# Side-chain swaps in a minibinder against a B3/B4 domain protein

The target was a B3/B4 tRNA-binding domain-containing protein from the Terrabacteria group. Its site was a mostly helical surface that mixed nonpolar side chains with polar and charged ones. All structures and binding effects described here were computed, and none was measured.

Target sequence: MNISINQSLFTMNDQFKIGLIHYNKIVVAESPQMIKGRTQLYQEHLFLDLQDSPLTERPGIQEWRKLWKFFGADPNRYRHSAESLMRRIAKQNYLTPFHSAVDLNNFFSLQYEIPIGIYDIATIQDPIEIALGDENTGYDGLNGRYNALTNILYSKDKLGAFGSPFVDSSRTAVTEKTTDALQIFYLRPSLSVDDCEQLLATAGKMFTQVNGGDFKVSLLSFHNQSTTY

Starting binder sequence: SKEQEEFMKRYKKLVEEVKEYFKDRIKKAKSKKDAREAADQLGTVLYLSGFIAFIYNTIPEGELDMDELERMYDEVKKLFKYYMK

This is the structural model for those sequences.
């Protein structure tokens, strides 16, 4: 599996980084009670934080909204998935458990305040590229509608677009039949390489403690623009 | 380790403070509604805090993520403080 960042993204921001975790031999099932409880506790905590200060004042949210504008997208129309989840939590409209892969993915996205997608590798064909969408870019999303990705950061394979920090595609969704998964972290440019690597290692370890299997971390940056699994 | 033992002492002390506060609040409640609210809040805090003890007792000592346990402790304490107002 060959994964790269389109070089034009580094011209726009040379601190741009993508975190990747490749999981193999995982078992996806109903989330354990411990994960449901941990996620409930974190959502209560986040709800309380969001009563004390507006979501838009959080540094991570501000950084991503500026990046959206720089790409030419309207962050008020195209919210990244982490911001969207946090807006639900501010109203006590908490996430309900789905399965052990998505539930952990959402937990990490909330905890780190970054968009994260997780995808079934069996549905993906080499090569994978992270790029900005144009007027012909889009797919049917998990939100039940076609999503245009003009000026939106997204992931594509040989078959076309399959994911973005805005909304995930239905084609590549993880299910309880999934055994190998790719997780894409849309990291904030302000995070150091060391912080990103520690974040990825911690997430991979927790994910495999719950789902089994093994994980391998890669960080794509200006100095390391592609990887092979 | 000494760090892990000190953490559990703090956790147990927090749990006892939670129990003591809500038992007193239930005893002093002026209506059935207020008593039920206090009991529901006690149940919520104890339930969520219980995952700290679960992790501590089921994950091998050398594999415990103490930073995660500290975050959970702080989150439980914050929720408790919110209910105490």
């Amino acid at each position: 599996m060959n994964i790269s960042i389109n070089q034009s993204l580094f011209t726009m921001n040379d601190q741009f980084k993508i975190g990747l975790i490749h999981y193999n031999k995982i078992v996806v099932a109903e989330s354990p009670q411990m994960i449901k409880g941990r996620t409930q506790l974190y959502q209560e905590h986040l709800f309380l934080d969001l009563q004390d200060s507006p979501l838009t004042e959080r540094p991570g949210i501000q950084e991503w909204r500026k990046l959206w504008k720089f790409f030419g997208a309207d962050p008020n129309r195209y919210r990244h998935s982490a911001e969207s989840l946090m807006r639900r939590i501010a109203k006590q409209n908490y996430l309900t458990p789905f399965h052990s892969a998505v539930d952990l993915n959402n937990f990490f996205s909330l905890q780190y305040e970054i968009p994260i997608g997780i995808y079934d590798i069996a549905t993906i064909q080499d090569p994978i590229e992270i790029a900005l969408g144009d007027e012909n870019t889009g797919y049917d999303g998990l939100n039940g509608r076609y999503n245009a990705l003009t000026n939106i950061l997204y992931s594509k394979d040989k078959l076309g677009a399959f994911g973005s920090p805005f909304v995930d595609s239905s084609r590549t969704a993880v299910t309880e039949k999934t055994t190998d998964a790719l997780q894409i972290f849309y990291l904030r440019p302000s995070l150091s390489v060391d912080d990103c690597e520690q974040l990825l290692a911690t997430a991979g370890k927790m994910f495999t403690q719950v789902n089994g299997g093994d994980f391998k971390v890669s960080l794509l940056s200006f100095h390391n623009q592609s990887t092979t699994y | 380790s000494k760090e892990q033992e000190e953490f559990m002492k703090r956790y147990k002390k927090l749990v006892e403070e939670v129990k003591e506060y809500f038992k007193d609040r239930i005893k002093k409640a002026k209506s059935k509604k207020d008593a039920r609210e206090a009991a529901d809040q006690l149940g919520t805090v104890l339930y969520l805090s219980g995952f700290i003890a679960f992790i501590y007792n089921t994950i091998p000592e050398g594999e415990l993520d103490m930073d995660e346990l500290e975050r959970m402790y702080d989150e439980v304490k914050k929720l408790f403080k919110y209910y105490m107002k």

The 85-residue binder met the target with two helices. On helix 2, Y47, L48, F51, F54 and I55 covered target Q33, M34, G37, Q40 and L41, while helix 3 ran from target R38 to D49. Both chains have a leucine at position 48. Each candidate was made from, and compared with, the best design so far, called the working design.

1. E75F with Y82G sharply decreased predicted affinity. On binder helix 3, E75 had formed a salt bridge with target R38, and Y82 had rested on target L48. The swaps removed both a charge and an aromatic ring, and glycine tends to destabilize helices, so either could have been responsible.

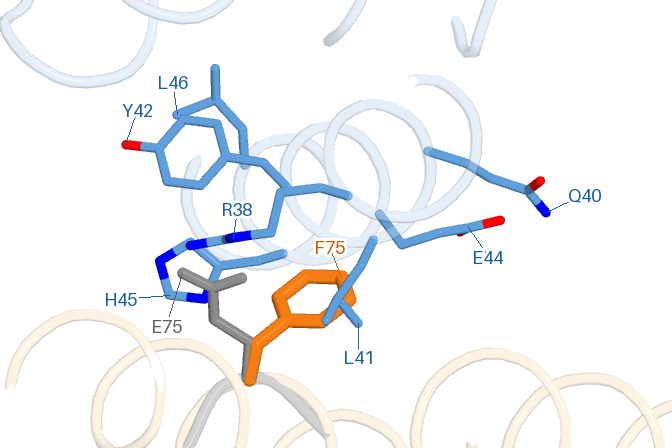
E75F overlaid on the earlier pose near target R38, L41, Y42 and H45, with the old side chain gray, the new one orange and target residues blue. Each close-up shows one of several predicted models, with close polar atoms joined by dashes; the discussion ignores those that don't recur across predictions.

2. K9E with Y47F gave a much poorer predicted binder. K9, on binder helix 1, had no lasting contact with the target, whereas Y47 had hydrogen-bonded to target Q33. Loss of the tyrosine hydroxyl was a plausible cause, although the charge reversal could not be excluded.

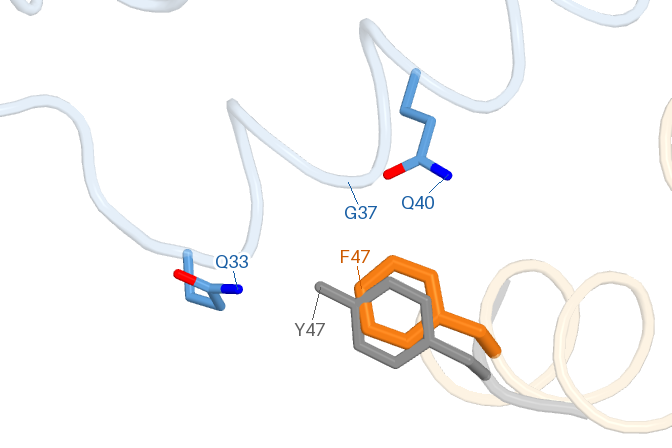
Y47F overlaid on the earlier pose, with target Q33, G37 and Q40.

3. T44Y with R71F was predicted to be very harmful, and the complex could not be modelled reliably. Binder T44, on helix 2, had not consistently touched the target, and R71, on helix 3, had sat near the similarly charged target R38. Any relief of that repulsion was apparently outweighed, perhaps by the bulk of a new ring.

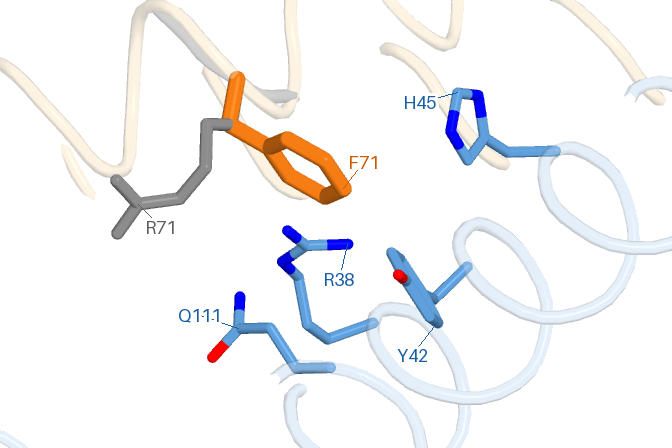
R71F placed on the earlier pose, with target R38, Y42, H45 and Q111.

4. Predicted affinity fell steeply with L48V and K78L. Binder L48 had lain against target Q40 and L41, while K78 had touched target H45 and L48 and paired with D49. Valine has a shorter reach and leucine cannot form a salt bridge, so both helices may have lost support.

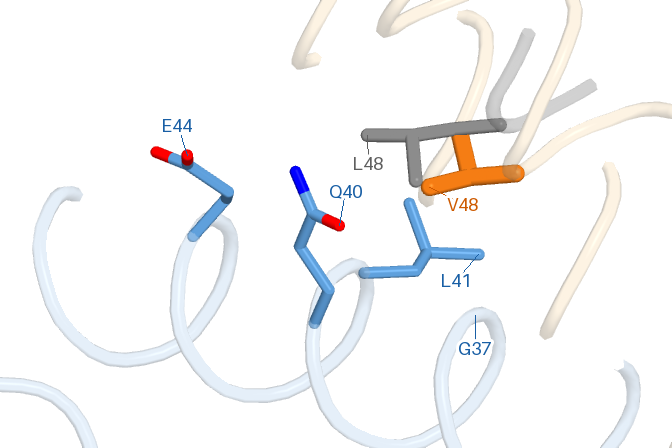
L48V beside target G37, Q40, L41 and E44.

5. E68K with K78E made a far poorer predicted binder. Binder E68 and K78 had formed salt bridges with target R38 and D49, respectively. Reversing both charges probably turned those attractions into repulsions.

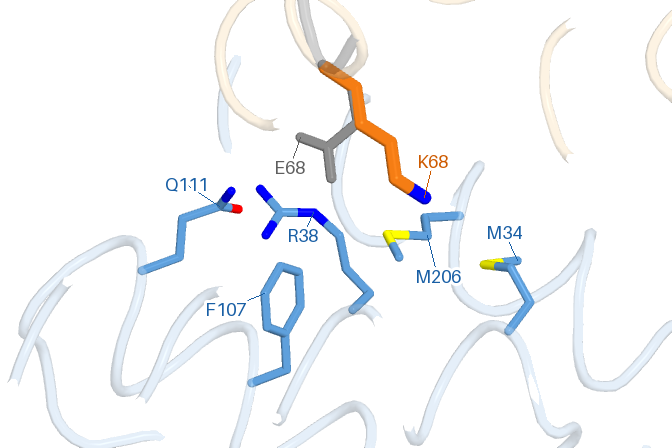
E68K overlaid on the earlier pose, with target M34, R38, F107 and Q111.

6. L48V with E75N greatly decreased predicted affinity. Both swaps shortened side chains that had touched target L41, and asparagine lacked the charge to pair with target R38. L48V was shared with candidate 4, which made it suspect without isolating its effect.

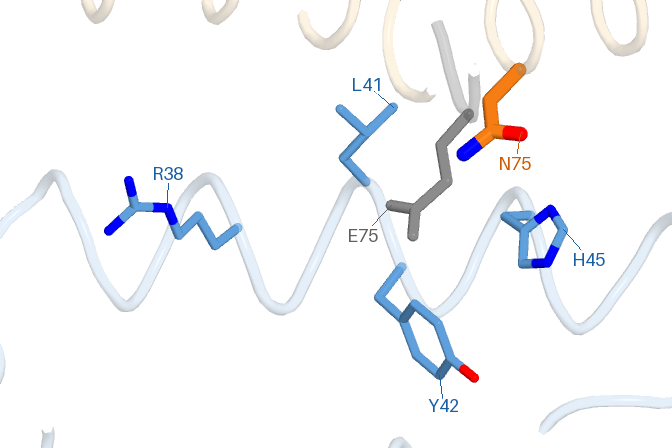
E75N beside target R38, L41, Y42 and H45.

7. Y82V alone was predicted to be strongly harmful. The tyrosine had covered target L48, and with valine the binder had no dependable placement. A small, branched side chain probably could not span the same gap. The starting sequence remained the working design.

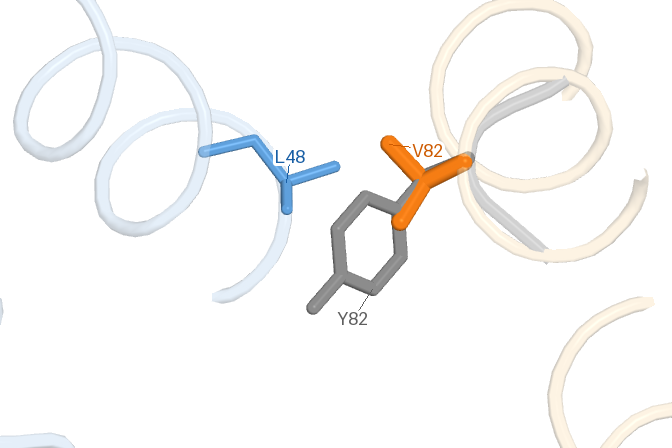
Y82V placed on the earlier pose, opposite target L48.

8. I55V with R71F increased predicted affinity, and the candidate became the working design. Binder V55 kept the contact with target M34, while F71 replaced a positive charge near target R38 with a ring against L41 and H45. The binder shifted, bringing its Y47, L48 and F51 against target Q40, E44 and R38, respectively. Binder F51 left target Q33, M72 left target R38, and E75 lost its salt bridge. Trading repulsion for packing was a plausible benefit, but neither swap was tested alone. The result also cast suspicion on T44Y in candidate 3.

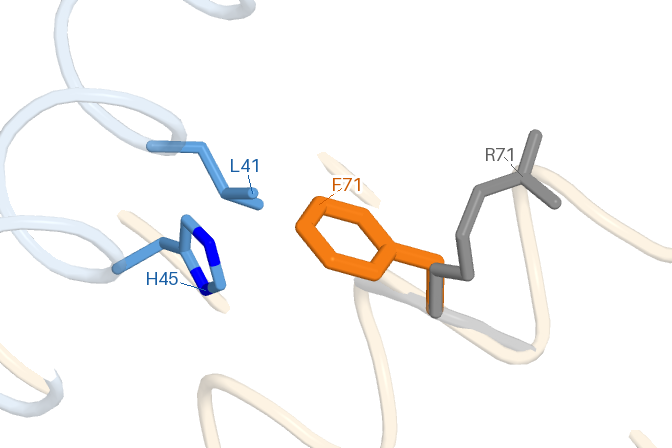
R71F with target L41 and H45, the old binder overlaid on the new pose.

9. F51R with Y82F produced a large decrease in predicted affinity. Binder F51 had lain across target M34, G37 and R38, where arginine would likely fit poorly and meet a like charge. Y82, now against target F47 and L48, lost only its hydroxyl, at an unknown cost.

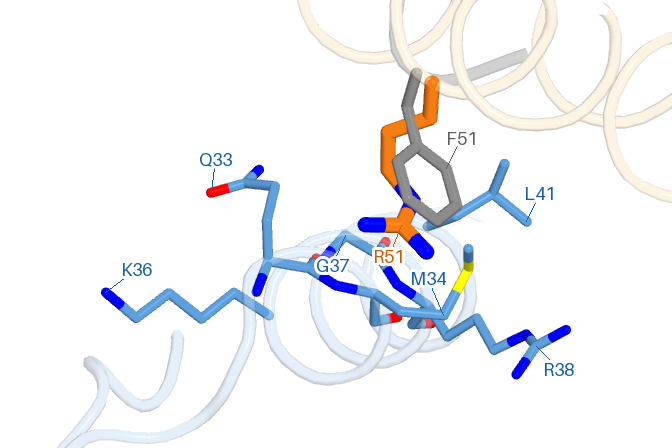
F51R overlaid on the earlier pose, with target M34, K36, G37 and R38.

10. Y47W with L48R was predicted to be highly harmful. Binder Y47 had bonded to target Q33 and touched Q40, and binder L48 had nestled among target Q40, L41 and E44. Tryptophan may have disrupted the hydrogen bond, and arginine may have forced a charge into a packed position.

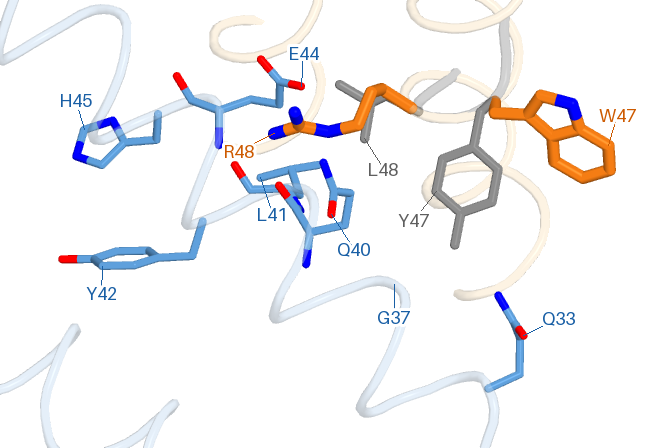
Y47W and L48R placed on the earlier pose, with target Q33, Q40, L41 and E44.

11. F22K with K32E gave a better predicted binder, and both swaps were carried forward. Neither position, on binder helices 1 and 2 respectively, engaged the target consistently before or after. The contacts did not explain the gain.

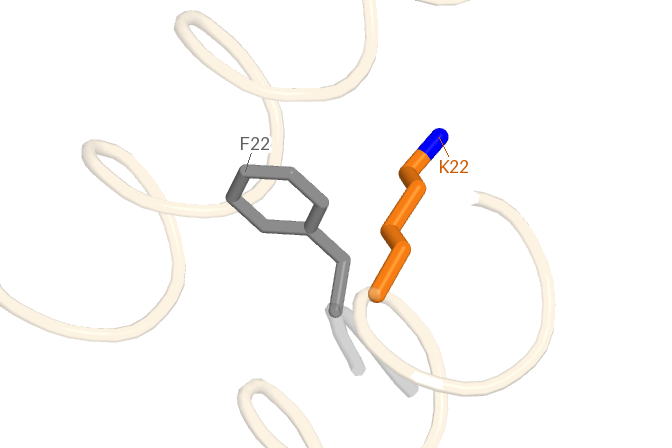
F22K, with no target residue near enough to be drawn.

12. Predicted affinity dropped sharply with F51L. Leucine still touched target G37 but no longer reached M34 or R38. Binder F54 also lost target Q33, and binder T58 and I59 lost target M34. The broad, flat ring over the target's glycine therefore appeared to help seat this whole stretch.

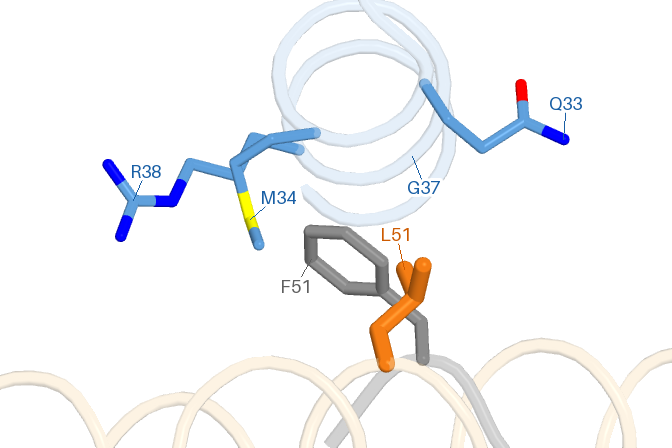
F51L beside target Q33, M34, G37 and R38.

13. K78M with Y82F yielded a much poorer predicted binder. By then binder K78 only grazed target L48, whereas Y82 lay against target F47, L48 and Q51. This hinted that the hydroxyl mattered, although losing the lysine's charge could also have contributed.

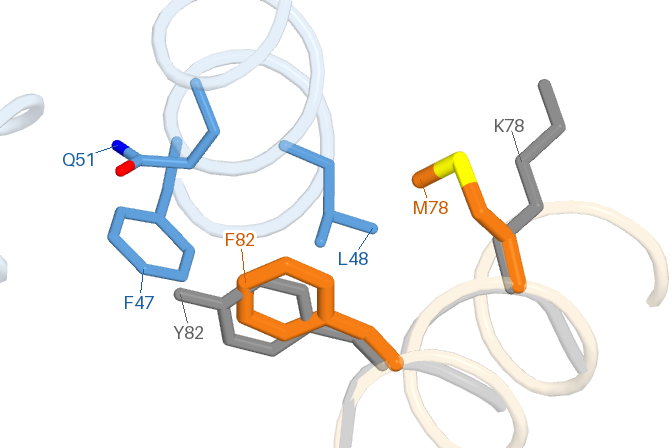
Y82F and K78M overlaid on the earlier pose, with target F47, L48 and Q51.

14. F54V was predicted to be harmful, though less so than F51L. The ring had covered target Q33 and M34, and valine held neither contact. Binder T58 also parted from M34, suggesting that the methionine was left less well enclosed.

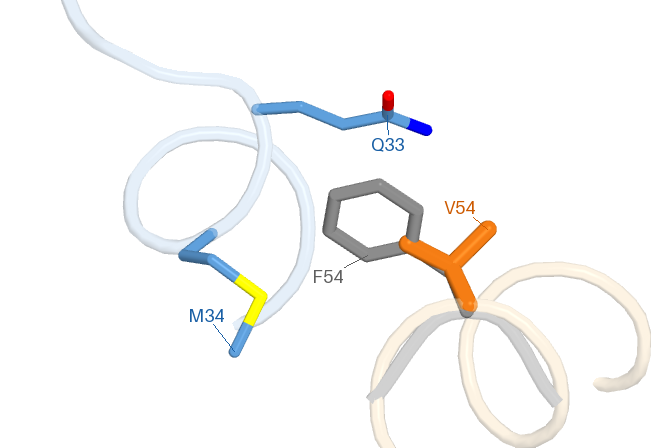
F54V beside target Q33 and M34.

15. E75T raised predicted affinity and entered the working design. The glutamate, without its salt bridge since candidate 8, had touched target L41 and hydrogen-bonded to H45. Threonine gave up that bond but packed against both residues and also target E44. A small neutral side chain may have suited this acidic neighbour better.

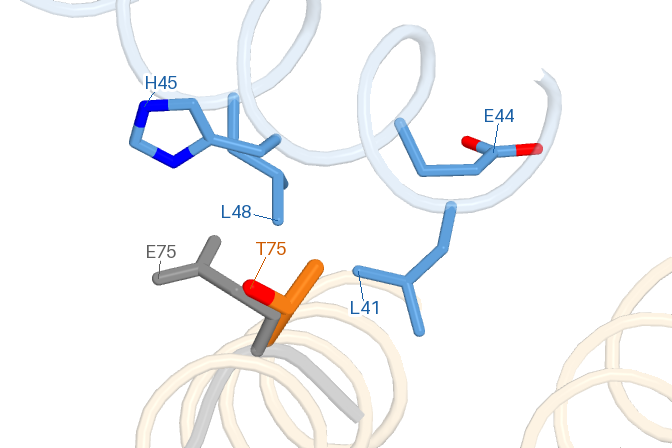
E75T beside target L41, E44, H45 and L48.

16. E68W was predicted to be harmless but brought no clear gain, and it was not kept. Tryptophan exchanged the salt bridge to target R38 for packing against M34 and R38, while binder T75 lost touch with target E44. These changes seemed roughly to cancel.

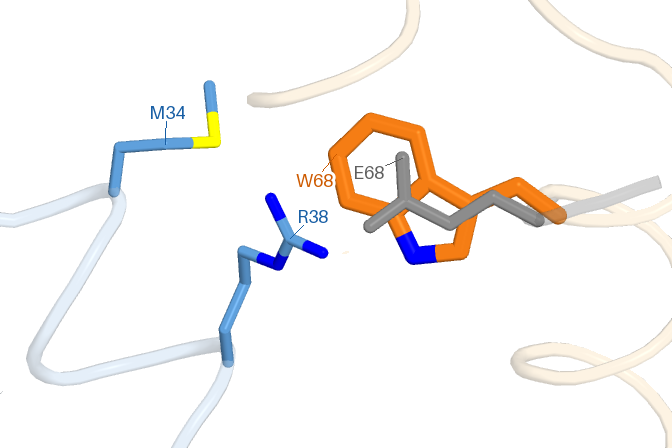
E68W beside target M34 and R38.

17. F51G with Y82K severely decreased predicted affinity and left no credible bound arrangement. The swaps removed the binder's rings from target M34, G37 and R38 at one end of the site and from F47 and L48 at the other. The loss agreed with the earlier single swaps at both positions.

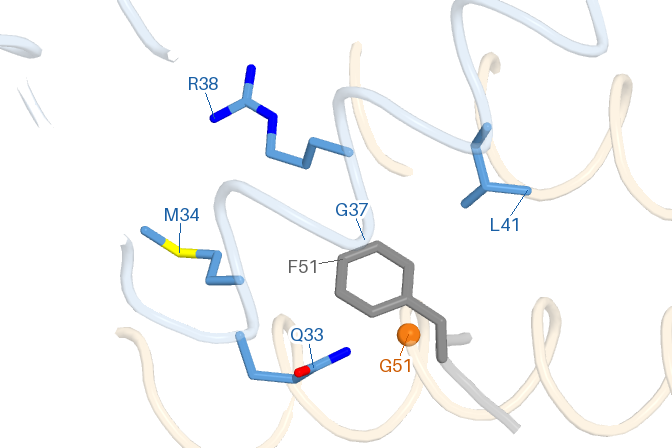
F51G beside target Q33, M34, G37, R38 and L41.

Candidate 15 was the best design overall, carrying F22K, K32E, I55V, R71F and E75T. It was a far better predicted binder than the start, and its interface was modelled with confidence.

Final binder sequence: SKEQEEFMKRYKKLVEEVKEYKKDRIKKAKSEKDAREAADQLGTVLYLSGFIAFVYNTIPEGELDMDELEFMYDTVKKLFKYYMK

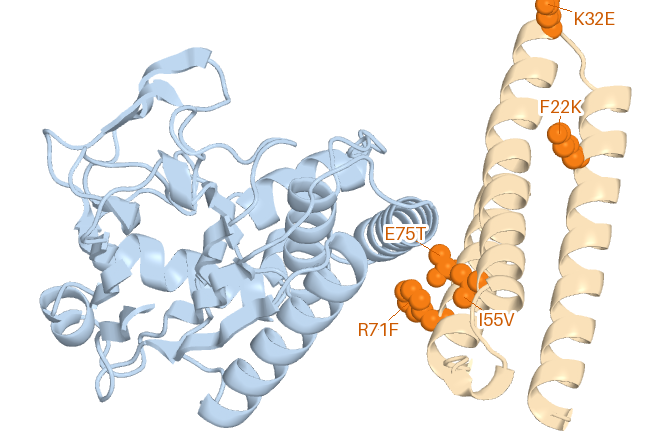
The final complex, with the target pale blue, the binder pale orange and side chains that differ from the start as orange spheres.

Against this target, the predictions favored broad nonpolar coverage of the helical face. On binder helix 2, they favored aromatic rings at 51, over target M34, G37 and R38, and at 54, over target Q33 and M34. On helix 3, they favored tyrosine at 82, against target F47 and L48. A smaller aliphatic side chain at each of these positions lowered predicted affinity. Binder Y47, bonded to target Q33, and binder L48, against target L41, also seemed worth retaining, as did K78, although all were changed only in pairs.

Near target L41 and H45, the preferred design had phenylalanine at binder position 71, introduced together with V55, and a compact, neutral threonine at 75. Position 68 accepted either glutamate or tryptophan beside target R38. The predictions argued most clearly against shrinking the aromatic anchors and, on evidence from paired swaps only, against placing positive charge near target R38.